Client: How can a binder cover a patch of exposed aromatic and aliphatic side chains while also satisfying the charged and polar groups around it? That is the problem on this putative restriction endonuclease domain-containing protein from Terriglobia.

The target: MGTTTAVSLEEYLNTAYEPDREFVDGVLVERHVGTQLHGLLQTMLGVFFSQFRASHRIAVFTETRLLVDATAGRHRIPDIMVLDLPYRKGKIVVDVPAIVVEIKSPDDSFDDIIGRCFDYARLEVPNIIVMDPDNRLTWLFQKGTLQLLTKSFSLSVKHGAIDFPFDDLFAELDEE

The starting design, a 72-residue minibinder: QEEKEYTKKQIKYLLSLLSFLLEKMEKGDETEERYNFYRNTFKSLEDVIGSDNEEYREIFRQFMEVYEKIFG

Computed backbone of the complex, before any changes:
Amino acid sequence: MGTTTAVSLEEYLNTAYEPDREFVDGVLVERHVGTQLHGLLQTMLGVFFSQFRASHRIAVFTETRLLVDATAGRHRIPDIMVLDLPYRKGKIVVDVPAIVVEIKSPDDSFDDIIGRCFDYARLEVPNIIVMDPDNRLTWLFQKGTLQLLTKSFSLSVKHGAIDFPFDDLFAELDEE
Amino acid sequence: QEEKEYTKKQIKYLLSLLSFLLEKMEKGDETEERYNFYRNTFKSLEDVIGSDNEEYREIFRQFMEVYEKIFG
Repeated sequence: MGTTTAVSLEEYLNTAYEPDREFVDGVLVERHVGTQLHGLLQTMLGVFFSQFRASHRIAVFTETRLLVDATAGRHRIPDIMVLDLPYRKGKIVVDVPAIVVEIKSPDDSFDDIIGRCFDYARLEVPNIIVMDPDNRLTWLFQKGTLQLLTKSFSLSVKHGAIDFPFDDLFAELDEE
Repeated sequence: QEEKEYTKKQIKYLLSLLSFLLEKMEKGDETEERYNFYRNTFKSLEDVIGSDNEEYREIFRQFMEVYEKIFG
């Protein structure tokens, strides 16, 4: 009797789940349903990064599968991905994103977020950000460490730098 | 350069996060990569919490005791 959560990579690639799933070591991984804060911040991040589409030649994605380990067939679904143009078109993202943002919800395990960050780091994503809207904390994952961003931080993409206004984004959440 | 100030509530949350990392360290079933992550993250948060914070000092003392047993 096999495990109830194990599937083949072939099955994963040919299945549209609702909601979609990550694929980690032969196991489907479900992301928690987003809270109001998660949804609002995700939308604001999408709008924020989209302002730079033309000037910095980037594309912005939400809720799209990212191949993080081609040998293992490991797939993640970042809350936000920013890709440099051009990128390989297809149903999943197979290029290395320039920026990944994970939005932590209260129900998210910190271990799960760390695991995602390591996957992005092994893929060599240069800008790995974790935003915690419930605690108003923004982290940079770099060199095997989570570091709090204490002041303005500049995100480098191929065609320029983007000043990342994480505290201003949090302040907009407070305006209710 | 001007640095962000953190509320007492945020500091308390960060201390609880460090306690979580100590708990993971004490279980002893993690990869070397994860142990290095725990140590590095403890060091990165010292400047934010303050090395003179009594709760931080105790959590860090316990962490280093376990870390040294693992890595000598």

Consultant: Every structure and binding verdict here comes from computation, with nothing measured. The site spans a target helix bearing F110, D111, I114 and F118, and strands bearing L137, W139 and L148. Replacements always refer to the binder, and each trial is compared with the template, the best design so far.

Client: Trial 1 makes Q10->N, L17->M and V48->S. In helix 1, Q10 hydrogen-bonds to the target's N135 backbone and L17 rests on F110 and W139; in helix 2, V48 meets L148.

Consultant: Computed binding goes down sharply. M17 keeps both aromatic partners, but N10 loses the hydrogen bond and S48 only grazes L148. Both may be too short.

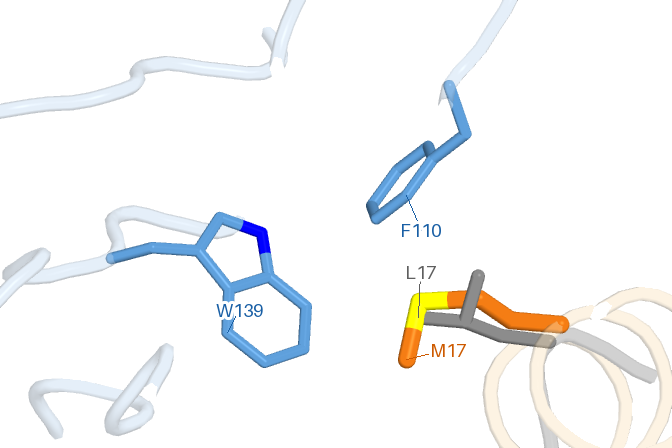
L17->M beside target F110 and W139, with old side chains gray, new ones orange and target residues blue. Only one of the repeated predictions is pictured each time, with dashes for its possible hydrogen bonds; some don't hold up in repeat predictions, and the text doesn't count them.

Client: What about F20->Y, E33->Q, F37->H and S44->V? On the target, F20 touches F110, E33 pairs with R122, F37 covers I114, F118 and L146, and S44 bonds to the L146 backbone.

Consultant: The predicted effect is negative. H37 hydrogen-bonds to the target's T145, but the R122 salt bridge and serine's backbone bond disappear, perhaps outweighing that gain.

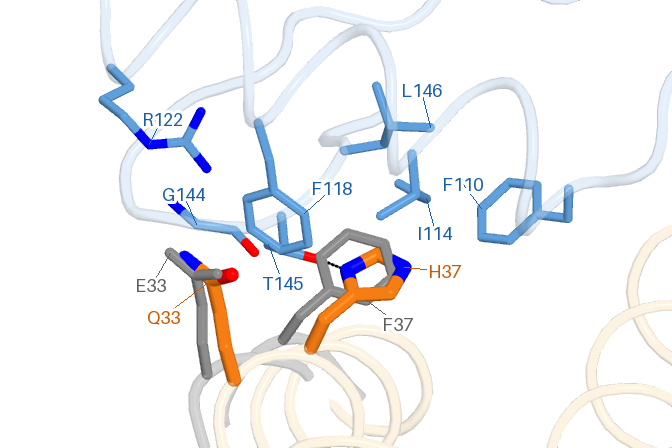
F37->H and E33->Q near target F110, I114, F118, R122 and T145.

Client: Trial 3 combines K4->L, Y13->K, F20->L and T41->Q. K4, in the N-terminal loop, holds the target's T150 and D167; Y13 lies against N135 and L137, F20 meets F110, and T41 brushes T145 and L146.

Consultant: It underperforms badly in silico, with no reliable docking. Losing a charge pair and two rings together could be responsible.

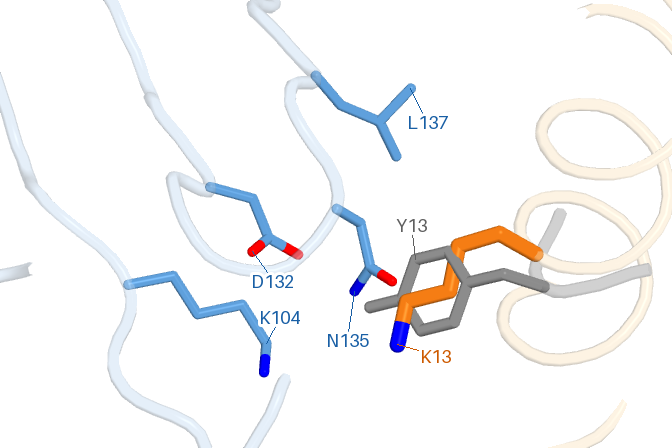
Y13->K near target K104, D132, N135 and L137.

Client: And Q1->M, L17->Y and E33->R? Their original target partners are, respectively, K151, the F110 and W139 rings, and F118 with R122.

Consultant: Computed binding is essentially unchanged, so the template stays. The binder shifts, M1 and R33 make no lasting contact, and Y17 adds hydrogen bonds to the target's T145 and L146 backbone. Gains and losses may cancel.

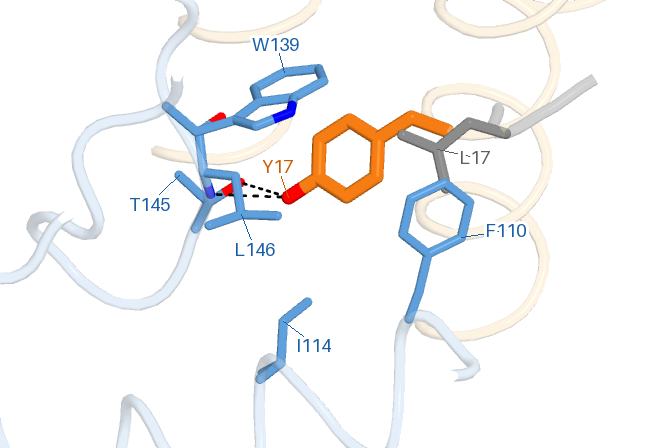
L17->Y among target F110, I114, W139, T145 and L146.

Client: Trial 5 brings L17->I, M25->A, F37->A and F60->V. L17 sits on the target's F110 and W139, F37 spreads from I114 and F118 to L146, and M25 and F60 lie outside the interface.

Consultant: This is predicted to strengthen binding, and all four enter the template. I17 keeps its partners, while A37 retains only F118. Binder L21 now reaches the target's I114, and Y13 bonds to K104. Removing bulk may let the helices settle differently, though no replacement is isolated.

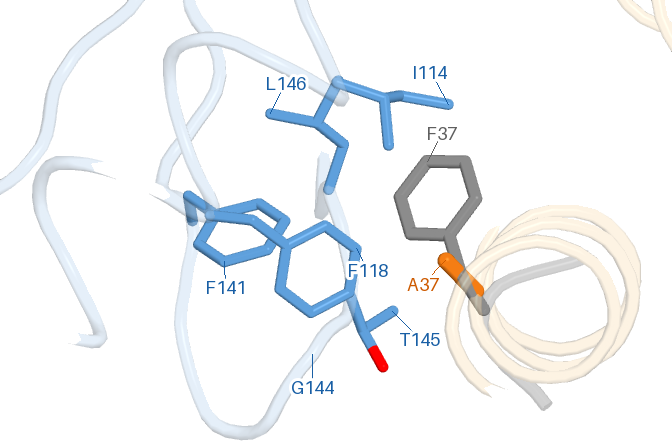
F37->A facing target I114, F118, F141 and G144 through L146.

Client: What of Y6->W, Q10->A and R34->Y? Y6 lies across the target's L137, L148 and T150, Q10 bonds to the N135 and R136 backbones, and R34 pairs with D111.

Consultant: The predicted effect is strongly negative. The binder moves and Y34 bonds to the target's R122, while Q10's backbone bonds and the salt bridges to D111 from position 34 and to D167 from K4 vanish. These polar links probably help position the binder.

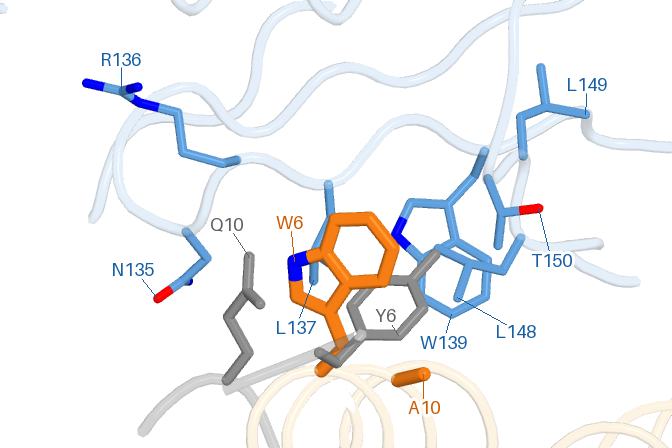
Y6->W and Q10->A near target N135, R136, L137, W139, L148 and T150.

Client: Trial 7 has E2->S, K4->H, Y6->W and Y38->R. E2 skims the target's T150, K4 engages R136, T150 and D167, Y6 covers L137, L148 and T150, and Y38 contacts D111 and I114.

Consultant: Computed binding goes down steeply. R38 pairs with D111, but binder K24 loses that pairing, and H4 keeps only T150. Shorter and mostly neutral, histidine is presumably a poor partner for D167.

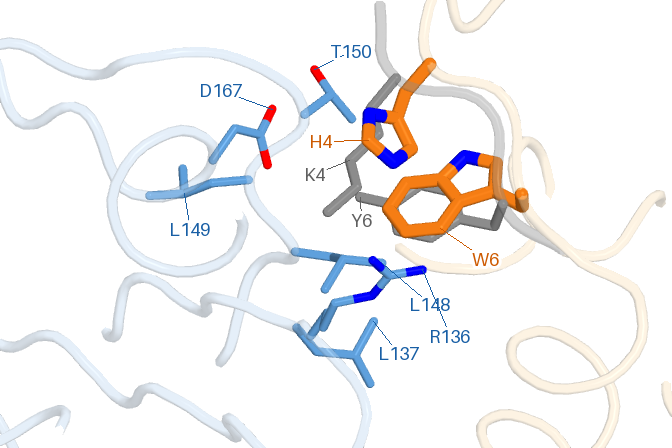
Y6->W and K4->H near target R136, L137, L148, T150 and D167.

Client: How about E2->D, L14->R, F20->Y and E33->I? On the target, E2 grazes T150, L14 nestles against W139 and L148, F20 meets S109 and D111, and E33 pairs with R122.

Consultant: They are predicted to impair binding severely, leaving no trustworthy placement. Arginine's charge against the hydrophobic strands is a plausible cause.

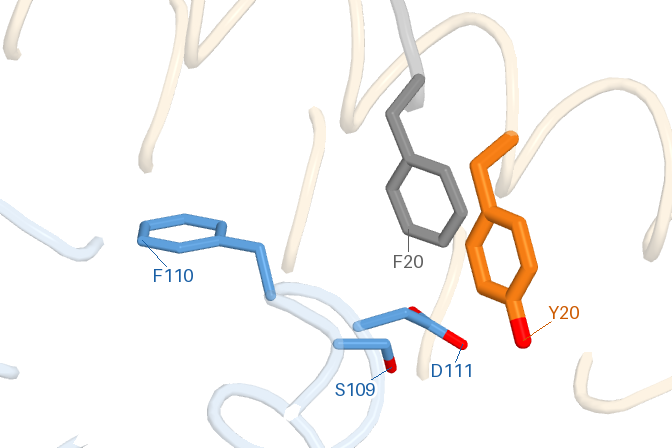
F20->Y, overlaid on the template's pose, near target S109, F110 and D111.

Client: Trial 9 makes K4->R, Y13->M and L14->Y. K4 pairs with the target's D167, Y13 hydrogen-bonds to K104 and D132, and L14 contacts W139 and L148.

Consultant: The predicted effect is heavily negative, and the binding mode is uncertain. Methionine lacks the hydroxyl, and tyrosine may crowd leucine's space.

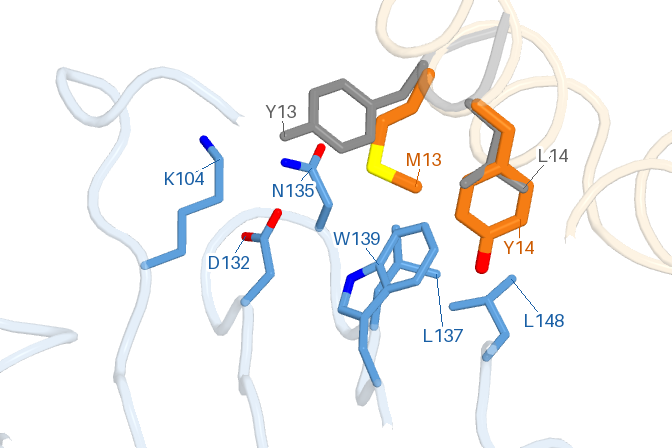
Y13->M and L14->Y, overlaid on the template's pose, near target K104, D132, L137, W139 and L148.

Client: Consider L21->Q, K24->L and L45->F. L21 touches the target's F110, D111 and I114, K24 pairs with D111, and L45 leans on W139 and L148.

Consultant: This is predicted to weaken binding greatly. F45 keeps both partners, but Q21 disengages and L24 cannot form the salt bridge. The likely cost is a looser hold on the target helix.

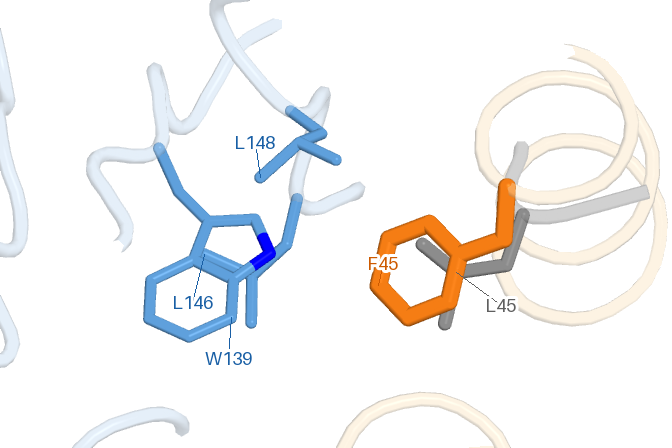
L45->F beside target W139, L146 and L148.

Client: Trial 11 carries E2->Q, E3->H, L14->Q and L45->I. The glutamates only skirt the target's T150, while both leucines contact W139 and L148.

Consultant: Computed binding goes far down, without a dependable pose. Every replacement of L14 shares that result, suggesting a need for compact hydrophobic bulk, although each comes with other changes.

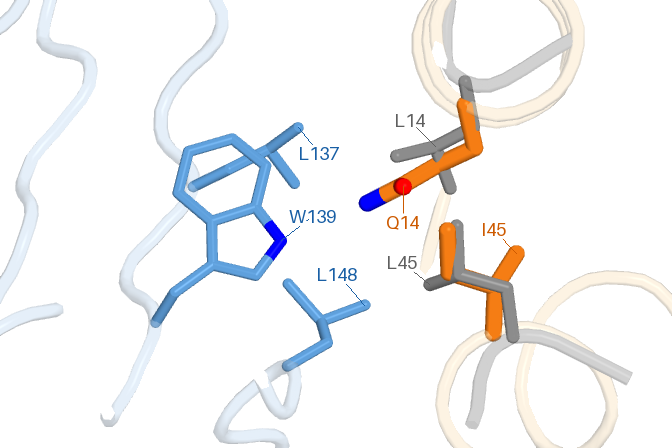
L14->Q and L45->I near target L137, W139 and L148.

Client: What happens with S19->A, L21->F and F42->M? Only L21 steadily touches the target, at F110, D111 and I114.

Consultant: The design outperforms in silico and becomes the template. F21 lies against the target's F110 and I114, and binder T41 gains a bond to the L146 backbone. A ring plausibly suits that hydrophobic pair, but A19 and M42 could contribute indirectly.

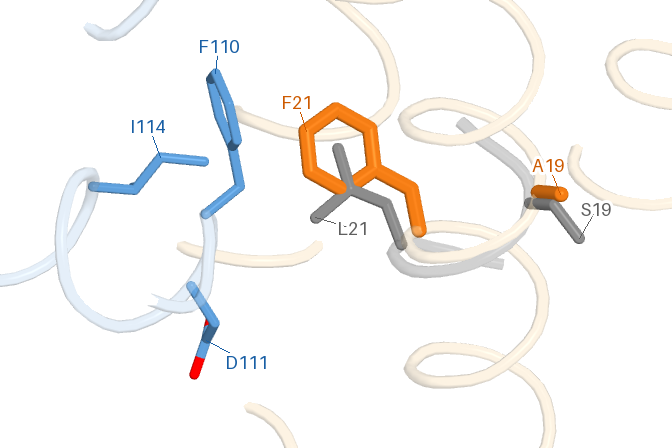
L21->F and S19->A with target F110, D111 and I114.

Client: Trial 13 applies F21->W, E30->Q and E33->D. F21 covers the target's F110 and I114, loop residue E30 sits near the like-charged D111, and E33 pairs with R122.

Consultant: The predicted effect is steeply negative, and no convincing complex emerges. Tryptophan may be too large, or aspartate too short to reach R122.

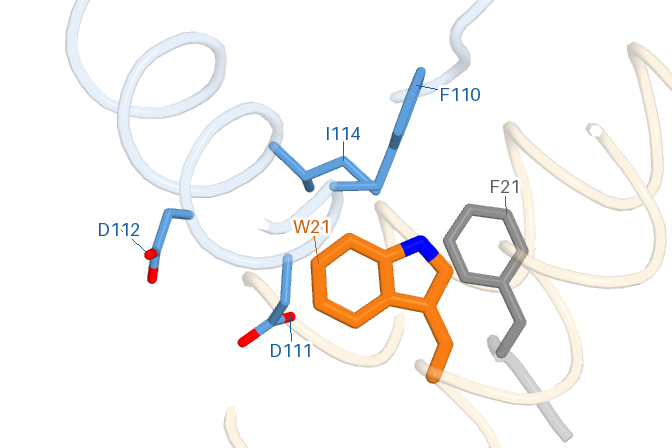
F21->W, overlaid on the template's pose, near target F110, D111, D112 and I114.

Client: And Y6->R, E30->D and T41->A? Y6 spans the target's L137, L148 and T150, E30 neighbors D111, and T41 bonds to the L146 backbone.

Consultant: These are predicted to impair binding. R6 approaches the target's R136, where repulsion is likely, and K4 loses D167. A41 makes a backbone bond to T145 instead of L146.

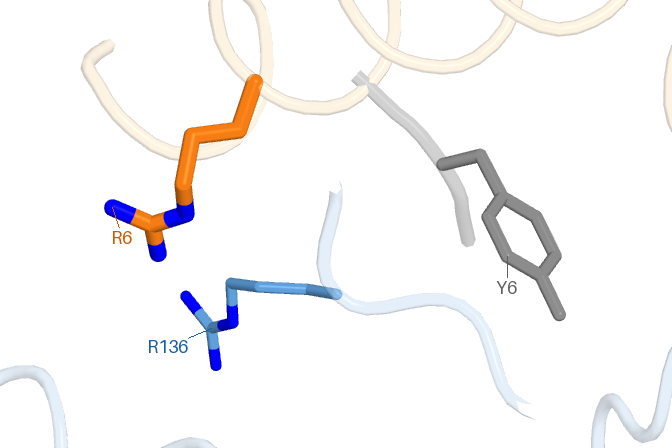
Y6->R near target R136, with the old binder overlaid on the new pose.

Client: Trial 15 makes Y6->V, Y13->H, I17->V and V48->I. On the target, Y6 covers L137, L148 and T150, Y13 bonds to D132, I17 meets F110 and W139, and V48 touches L148.

Consultant: The predicted effect is neutral, and the template stands. H13 bonds to the target's N135, V17 keeps only F110, and V6 makes little contact. The contacts leave this tolerance unexplained.

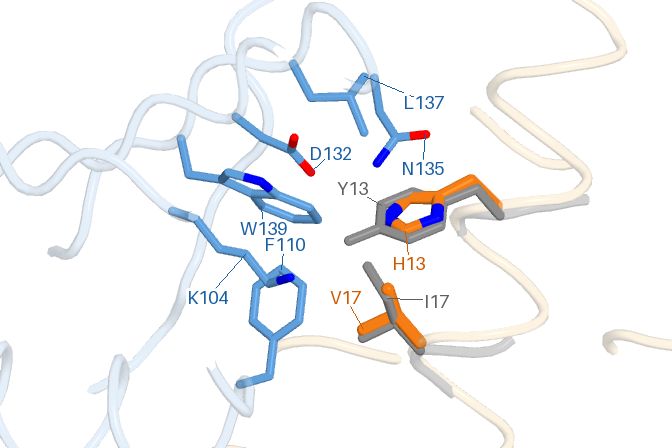
Y13->H and I17->V near target F110, D132, N135, L137 and W139.

Client: Which design comes out best, and what does this target want?

Consultant: The trial 12 design, carrying L17->I, S19->A, L21->F, M25->A, F37->A, F42->M and F60->V, has a confidently modelled interface and better predicted binding than the start.

Its sequence: QEEKEYTKKQIKYLLSILAFFLEKAEKGDETEERYNAYRNTMKSLEDVIGSDNEEYREIVRQFMEVYEKIFG

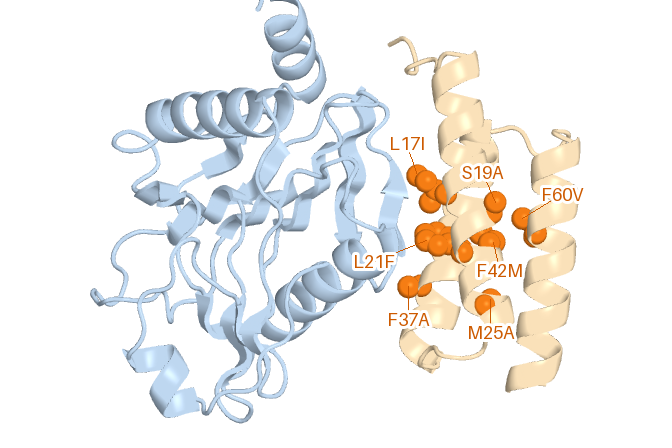
The final complex, with the target pale blue, the binder pale orange and changed side chains as orange spheres.

Consultant: The predictions favor a hydrophobic center: binder L14 and L45 on the target's W139 and L148, I17 on F110 and W139, and F21 on F110 and I114, with small A37 beside F118. Around it, they favor binder K4 paired with D167, K24 and R34 with D111, and E33 with R122, plus Q10, T41 and S44 bonding to target backbone. Positions 6, 13 and 17 allow some variety. Since replacements come in groups, the cautions are tentative: avoid polar or bulky residues at 14, glutamine or tryptophan at 21, tryptophan or arginine at 6, shortening Q10, and replacing K4.